# Editing a minibinder against a Sphingomonas EthD domain-containing protein

The target is an EthD domain-containing protein from Sphingomonas.

Target sequence: MTHYRFLVESKPLPGREADYHAWYDGRHMQDLLQLPGAYQAQRFAVVGAPDSDSPAFFMIVDYETDDLSALLAEIETRSSSGAMPSSDALDRGSIKVTILEARARAA

Starting minibinder: DKEEVYEEFEEKRERLERLVEEFEYARKYSKDREEFDRAQEAVRAQAREILEFIRKYDIEYSEDFKLFLAYYLIMFAV

Predicted starting complex, target first:
Amino acid sequence: MTHYRFLVESKPLPGREADYHAWYDGRHMQDLLQLPGAYQAQRFAVVGAPDSDSPAFFMIVDYETDDLSALLAEIETRSSSGAMPSSDALDRGSIKVTILEARARAA
Amino acid sequence: DKEEVYEEFEEKRERLERLVEEFEYARKYSKDREEFDRAQEAVRAQAREILEFIRKYDIEYSEDFKLFLAYYLIMFAV
């Protein structure tokens, strides 16, 4: 089993912040947690950042899997079928993803 | 034929790379939402086709391409 963490940065569209958070917190996180091997998900706001017209938000979701390509295929299937809907309050051009593989774990 | 399968895989991989270049250009410069959505869907459809091909023929592919493919599939879903 390999432990992957997806680190996702994205922004709401201006004026759509409440809709973006409602979708993320109320639907999207649960959809990601339904995928095979899901371990946890957590959202974050930036602490101490300067005021910005369009602040970014961060999310981690963790998976344990032997077969990354099968996980990717399932993500694609649920996304394209509408089983894991997106939001029109999400600024799609703002999305940044980092794929992390676990190295050392402190006991 | 094994050689023909890997030649077809290479063609699919090259097409994906061209579509990704078009998508990244659209993401950075386009103000037309429909143009952006078409570019995204083109990458998404090609990536899906490649995943199906990899699984069907048990294709061996590089770690670099694995991560490249993963990045775009995840980005479009999150």

All structures and binding effects described here were computed, so however plausible, they are predictions rather than measurements.

## Leu51→Tyr and Ala70→Tyr

With Leu51→Tyr and Ala70→Tyr in the binder, predicted binding was essentially unchanged. Tyr51 gave up leucine's contact with the target's Leu72 but hydrogen-bonded to the backbone of target Ser69 and Ala70. Tyr70 kept alanine's contact with Leu72, reached Leu68 and hydrogen-bonded to Ser69. These extra bonds brought no net benefit, perhaps because they replaced bonds to water. The starting design stayed in place.

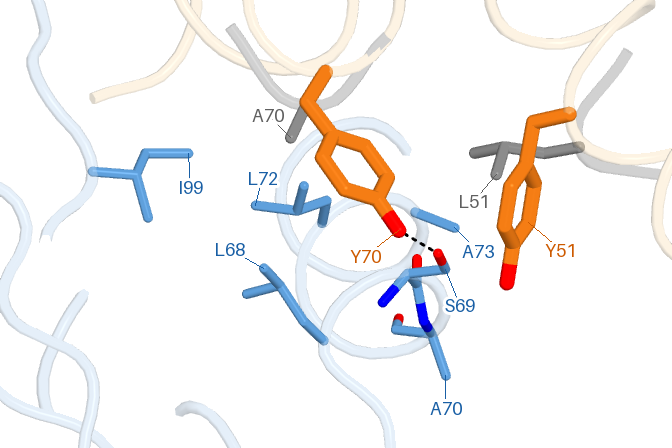
Ala70→Tyr and Leu51→Tyr near target Leu68, Ser69, Ala70, Leu72 and Ala73, with old side chains gray, new ones orange and target residues blue. Dashes in these pictures mark polar contacts in a single prediction; the description keeps to bonds found in a majority of the models.

## Leu73→Arg and Ala77→Ile

Leu73→Arg and Ala77→Ile, both in the binder's third helix, were predicted to be damaging. Leu73 had rested against the target's Leu72 and Glu76, while Ala77 only grazed His28, Ile75, Ser79 and Met84. The variant could not be placed reliably on the target, so its contacts are unknown, and it was dropped.

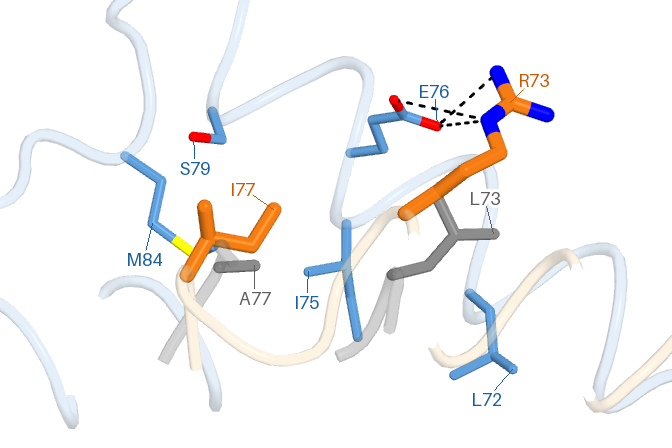
Ala77→Ile and Leu73→Arg beside target Leu72, Ile75, Glu76, Ser79 and Met84.

## Ala70→Ile and Ile74→Trp

Ala70→Ile and Ile74→Trp sent computed binding sharply up. Where Ala70 had met only the target's Leu72, isoleucine also reached Phe6, Leu68, Leu71 and Ile75. One helical turn along, Ile74 had touched target Phe6, Leu72, Val97 and Ile99. Tryptophan kept Phe6 and Val97, extended to Val8, Leu32, Val61 and Ile75, and hydrogen-bonded to Tyr63.

The target's strands and helices enclose a hydrophobic pocket here, which the original side chains probably underfilled. Tryptophan suits such a site, offering a broad ring to bury and an NH for a polar partner. The binder's Arg44 lost its salt bridge to target Glu76, but the pair of edits, which share the credit, was carried forward as the best design so far.

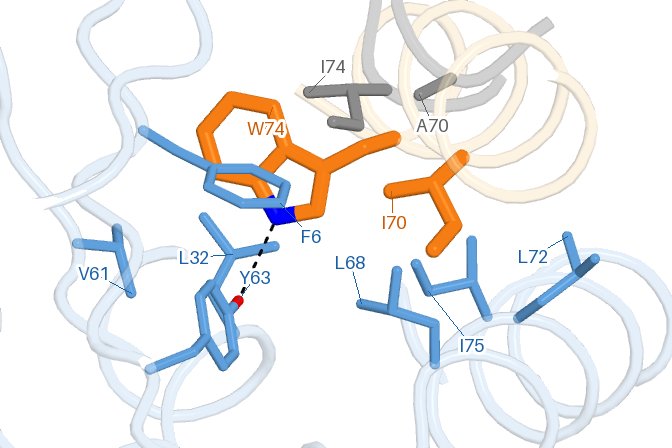
Ile74→Trp and Ala70→Ile among target Phe6, Leu32, Val61, Tyr63, Leu68, Leu72 and Ile75.

## Tyr61→Ala and Val78→Ala

Predicted binding was improved by Tyr61→Ala and Val78→Ala. Tyr61, in a binder loop, had touched the target's Leu72, whereas alanine made no lasting contact. At the binder's tip, Val78 had leaned on target His28, Leu32 and Ile95, and Ala78 made just a backbone hydrogen bond to His28.

Elsewhere, binder Arg27 gained contact with target Gly93, and binder Lys66 with target Ser69. Smaller side chains may have let the binder settle around its new tryptophan, though the contacts do not establish this. The variant became the best design so far.

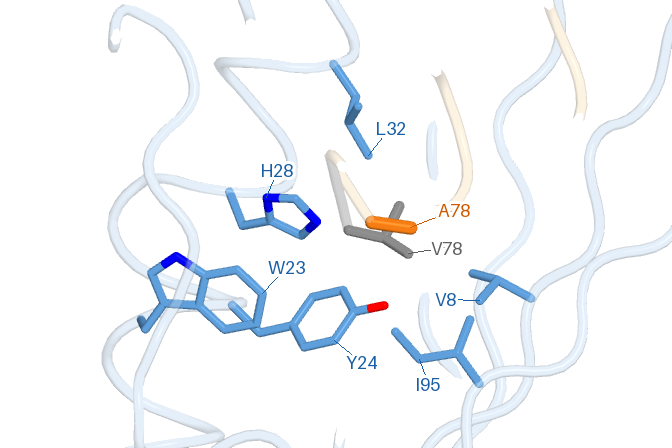
Val78→Ala near target Val8, Trp23, Tyr24, His28, Leu32 and Ile95.

## Arg44→His and Leu51→Phe

Arg44→His and Leu51→Phe, in the binder's second helix, were predicted to destabilize the complex substantially. Arg44 had hydrogen-bonded to the target's Ser79, while the shorter histidine merely brushed Glu76. Phe51 kept leucine's contact with target Leu72 but exchanged Glu76 for Ala73. A weaker hold on this target helix may explain the drop, and neither edit was kept.

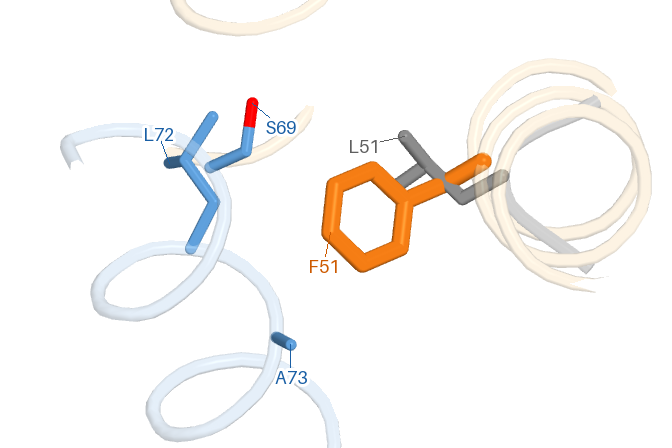
Leu51→Phe beside target Ser69, Leu72 and Ala73, with the old binder laid onto the new pose.

## Arg48→Tyr and Leu67→Met

Computed binding went down steeply with Arg48→Tyr and Leu67→Met. Arg48 had formed a salt bridge with the target's Glu76 and a hydrogen bond with Ser80. Tyrosine still lay against Glu76 and bonded to the backbone of Leu72, but it has no positive charge. Binder position 67 switched from target Leu68 to Ile99. Although the binder's Arg44 took over the salt bridge, it let go of Ser79, so the polar network was probably poorer overall. The variant was set aside.

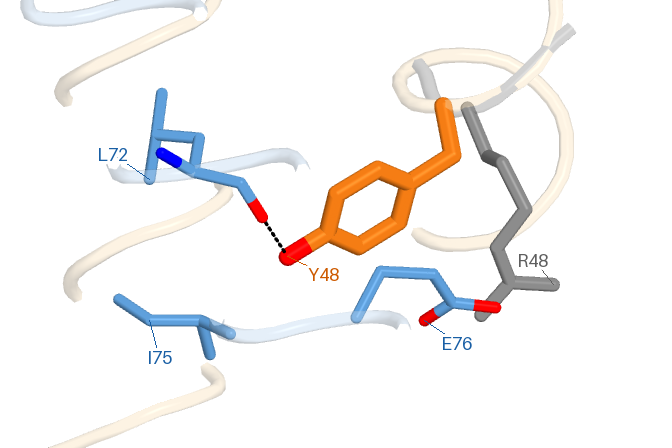
Arg48→Tyr near target Leu72, Ile75 and Glu76, with the old binder laid onto the new pose.

## Arg44→Gln and Leu69→Ile

The variant with Arg44→Gln and Leu69→Ile had much lower predicted binding and was not kept. Glutamine, shorter than arginine and neutral, lost the bond to the target's Ser79 and found no stable partner. Ile69 touched target Leu72 just as leucine had, but the neighbouring binder Ile70 lost target Ile75. Either the missing bond or disturbed packing could be responsible.

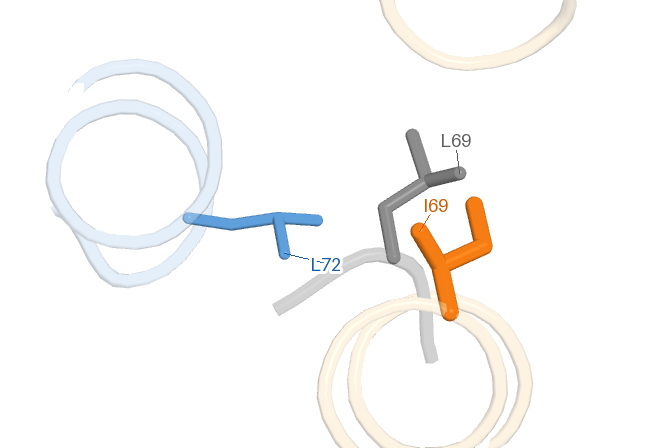
Leu69→Ile next to target Leu72.

## Met75→Ala and Phe76→Gly

Met75→Ala and Phe76→Gly were predicted to be highly damaging, and the variant was dropped. No trustworthy bound arrangement emerged. Met75 had covered the target's Ile95 and Val97, which alanine is probably too short to do. Phe76 had no regular target partner, but glycine tends to weaken helices and may have loosened the one carrying Ile70 and Trp74.

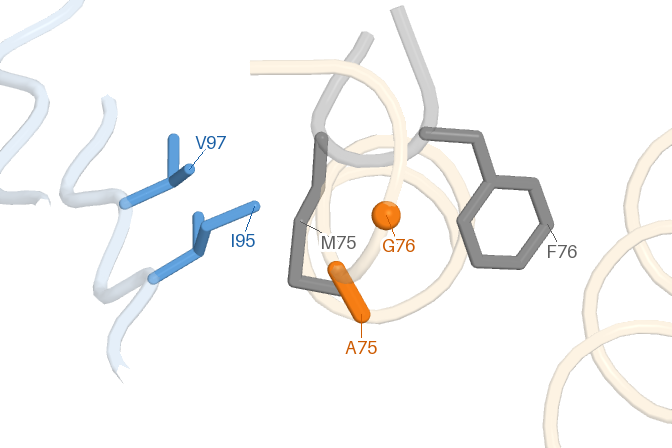
Met75→Ala and Phe76→Gly, with target Ile95 and Val97.

## Arg44→His and Leu73→Arg

Combining Arg44→His with Leu73→Arg greatly reduced predicted binding and left the binder's placement uncertain. The edits removed the side chains that had bonded to the target's Ser79 and rested on Glu76, respectively. An arginine near Glu76 looks attractive on paper, but neither variant carrying Arg73 docked convincingly. The best design so far stood.

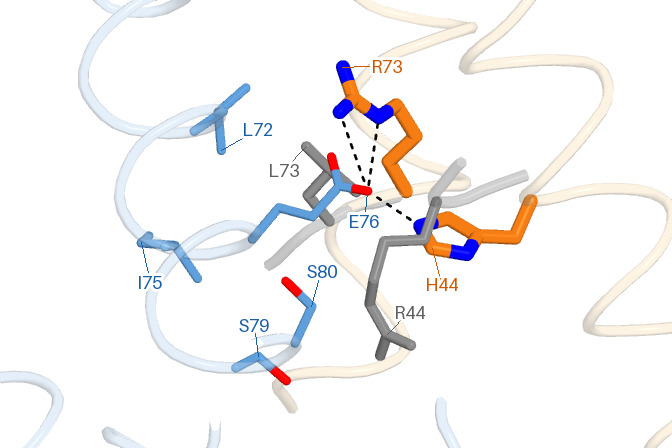
Leu73→Arg and Arg44→His near target Leu72, Ile75, Glu76, Ser79 and Ser80.

## Glu24→Asp and Phe76→Gly

With Glu24→Asp and Phe76→Gly, computed binding fell a long way, and the modelled complex was unreliable. Neither original binder residue had a persistent target contact, so the interface offers no explanation. Aspartate and glycine both favor helices less than the residues they replaced, which suggests a cost to the binder's own fold. Both were discarded.

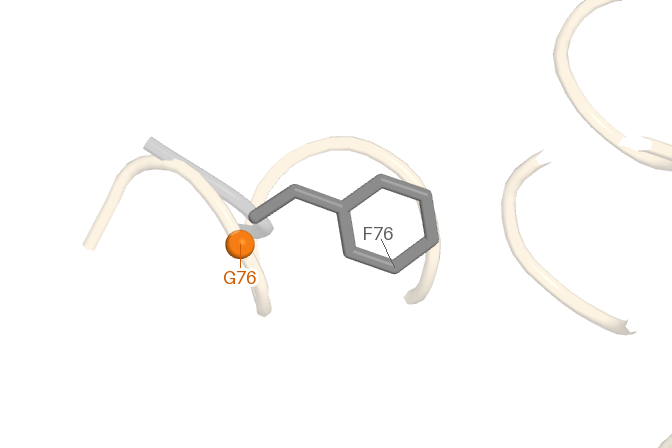
Phe76→Gly, with no target residue close enough to be drawn.

## Arg44→His and Trp74→Val

Arg44→His and Trp74→Val were predicted to destabilize the complex severely. His44 again lost the bond to the target's Ser79. Valine touched only target Leu72 and Ile75, giving up tryptophan's reach into the pocket and its bond to Tyr63, and the binder shifted. This fits a need for bulk at position 74, although Arg44→His had also appeared in poor variants that retained tryptophan. The edits were not adopted.

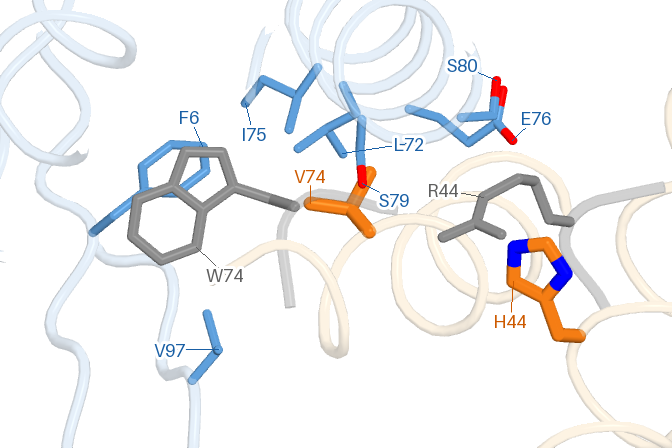
Trp74→Val and Arg44→His with target Phe6, Leu72, Ile75, Glu76, Ser79, Ser80 and Val97.

## Leu51→Phe and Phe76→Gly

Predicted binding was far lower with Leu51→Phe and Phe76→Gly, which were also left behind. Phe51 kept leucine's contacts with the target's Leu72 and Glu76 and added Ala73, while binder position 76 stayed clear of the target. The contacts do not account for the loss, but a helix weakened by glycine would fit every variant carrying Gly76.

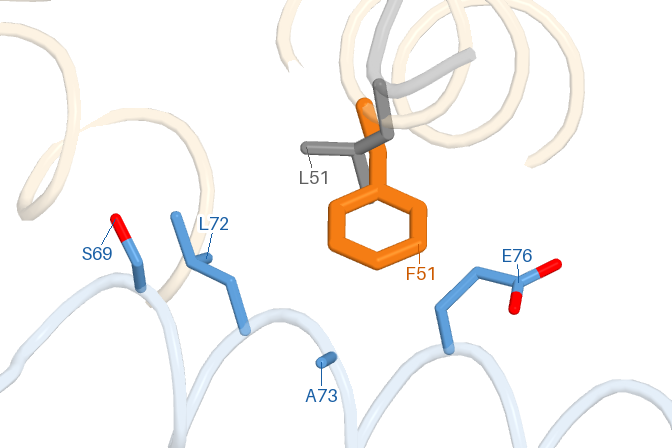
Leu51→Phe beside target Ser69, Leu72, Ala73 and Glu76.

## Arg33→Lys and Leu73→Met

Arg33→Lys and Leu73→Met, both conservative edits, were predicted to be very damaging. Arg33 had sat close to the target's like-charged Arg92, whereas lysine had no consistent partner. Met73 kept leucine's contact with target Glu76 and added Leu72. The cost may have arisen elsewhere, since binder Lys66 lost target Leu68 and its bond to Ser69, and binder Leu51 lost Glu76. Neither edit was retained.

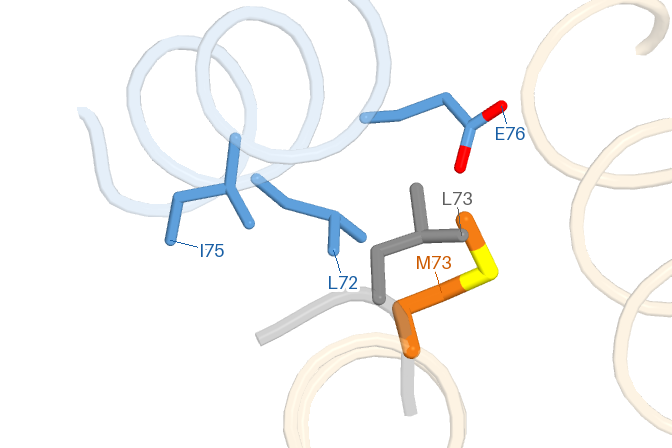
Leu73→Met near target Leu72, Ile75 and Glu76.

## Arg48→Met and Glu63→Leu

Computed binding dropped heavily after Arg48→Met and Glu63→Leu, and no dependable pose was found. Methionine cannot reproduce arginine's salt bridge to the target's Glu76 or its bond to Ser80, while the binder's Glu63 had only skimmed target Leu68. As with Tyr48, the missing charge is a plausible cause. The variant was dropped.

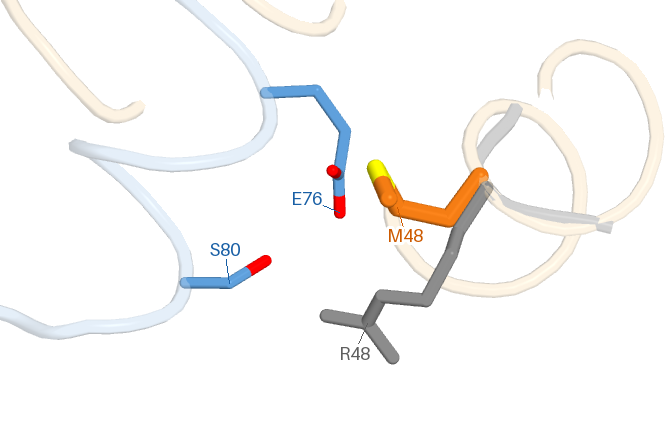
Arg48→Met near target Glu76 and Ser80, with the variant laid onto the earlier design's pose.

## Arg33→Tyr and Lys66→Arg

Arg33→Tyr and Lys66→Arg reduced predicted binding markedly and were not kept. Tyr33 removed the like-charge pairing with the target's Arg92 but gained no partner. Arg66 preserved lysine's bond to target Ser69 without its packing against Leu68, Ser69 and Leu72, and binder Ile70 lost target Leu71 and Ile75. Lysine's slimmer tip may fit better against this helix.

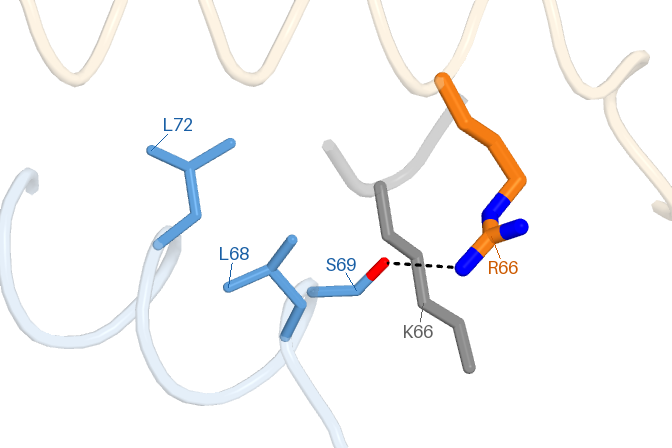
Lys66→Arg beside target Leu68, Ser69 and Leu72.

## Phe36→Tyr and Ala78→Phe

Phe36→Tyr and Ala78→Phe were predicted to destabilize the complex considerably. Tyr36 stayed against the target's Arg92 and added a bond to its backbone. Phe78 kept the backbone bond to target His28 and reached Phe6, Val8, Leu32, Ile75 and Val97, all of which binder Trp74 had already been touching. The binder shifted, and its Arg44 and Leu51 lost target Ser79 and Leu72, respectively. Two large rings probably competed for one pocket, and the variant was set aside.

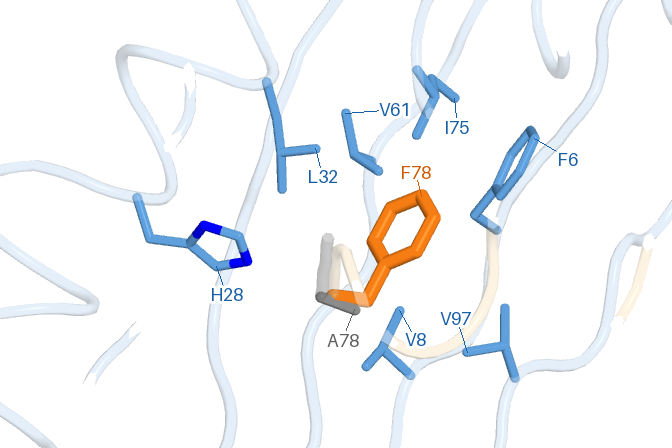
Ala78→Phe among target Phe6, Val8, His28, Leu32, Val61, Ile75 and Val97.

## What this target wants

The best design overall carried Tyr61→Ala, Ala70→Ile, Ile74→Trp and Val78→Ala. Its predicted binding was far above that of the starting design, and its interface was modelled with confidence.

Final minibinder: DKEEVYEEFEEKRERLERLVEEFEYARKYSKDREEFDRAQEAVRAQAREILEFIRKYDIEASEDFKLFLIYYLWMFAA

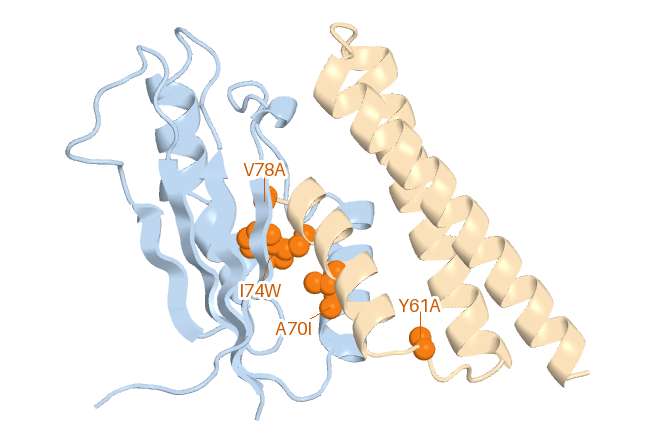
The whole final complex, with the target pale blue, the binder pale orange and the side chains that differ from the start as orange spheres.

Because edits came in pairs, single-position preferences are inferences. Above all, the predictions favor filling the target's hydrophobic pocket from the binder's third helix. That means a branched aliphatic residue at 70, against target Phe6, Leu68, Leu71, Leu72 and Ile75, and tryptophan at 74, reaching Val8, Leu32 and Val61 and bonding to Tyr63. Alongside, binder Tyr71 and Met75 cover target Ile95, Val97 and Ile99. With tryptophan in place, small residues at binder positions 61 and 78 are favored, with the backbone of 78 bonding to target His28.

Along the target helix at the pocket's edge, the predictions favor long, positively charged binder side chains: Arg48 for Glu76 and Ser80, Arg44 for Ser79, and Lys66 for Ser69. Leucines at binder positions 51 and 73 supply nonpolar contact with the same helix.

The predictions argue against replacing those arginines, shrinking position 74, and placing arginine at 73, glycine at 76 or a large ring at 78. Extra hydrogen bonds or contacts did not by themselves raise computed binding, especially when they came at the expense of existing ones.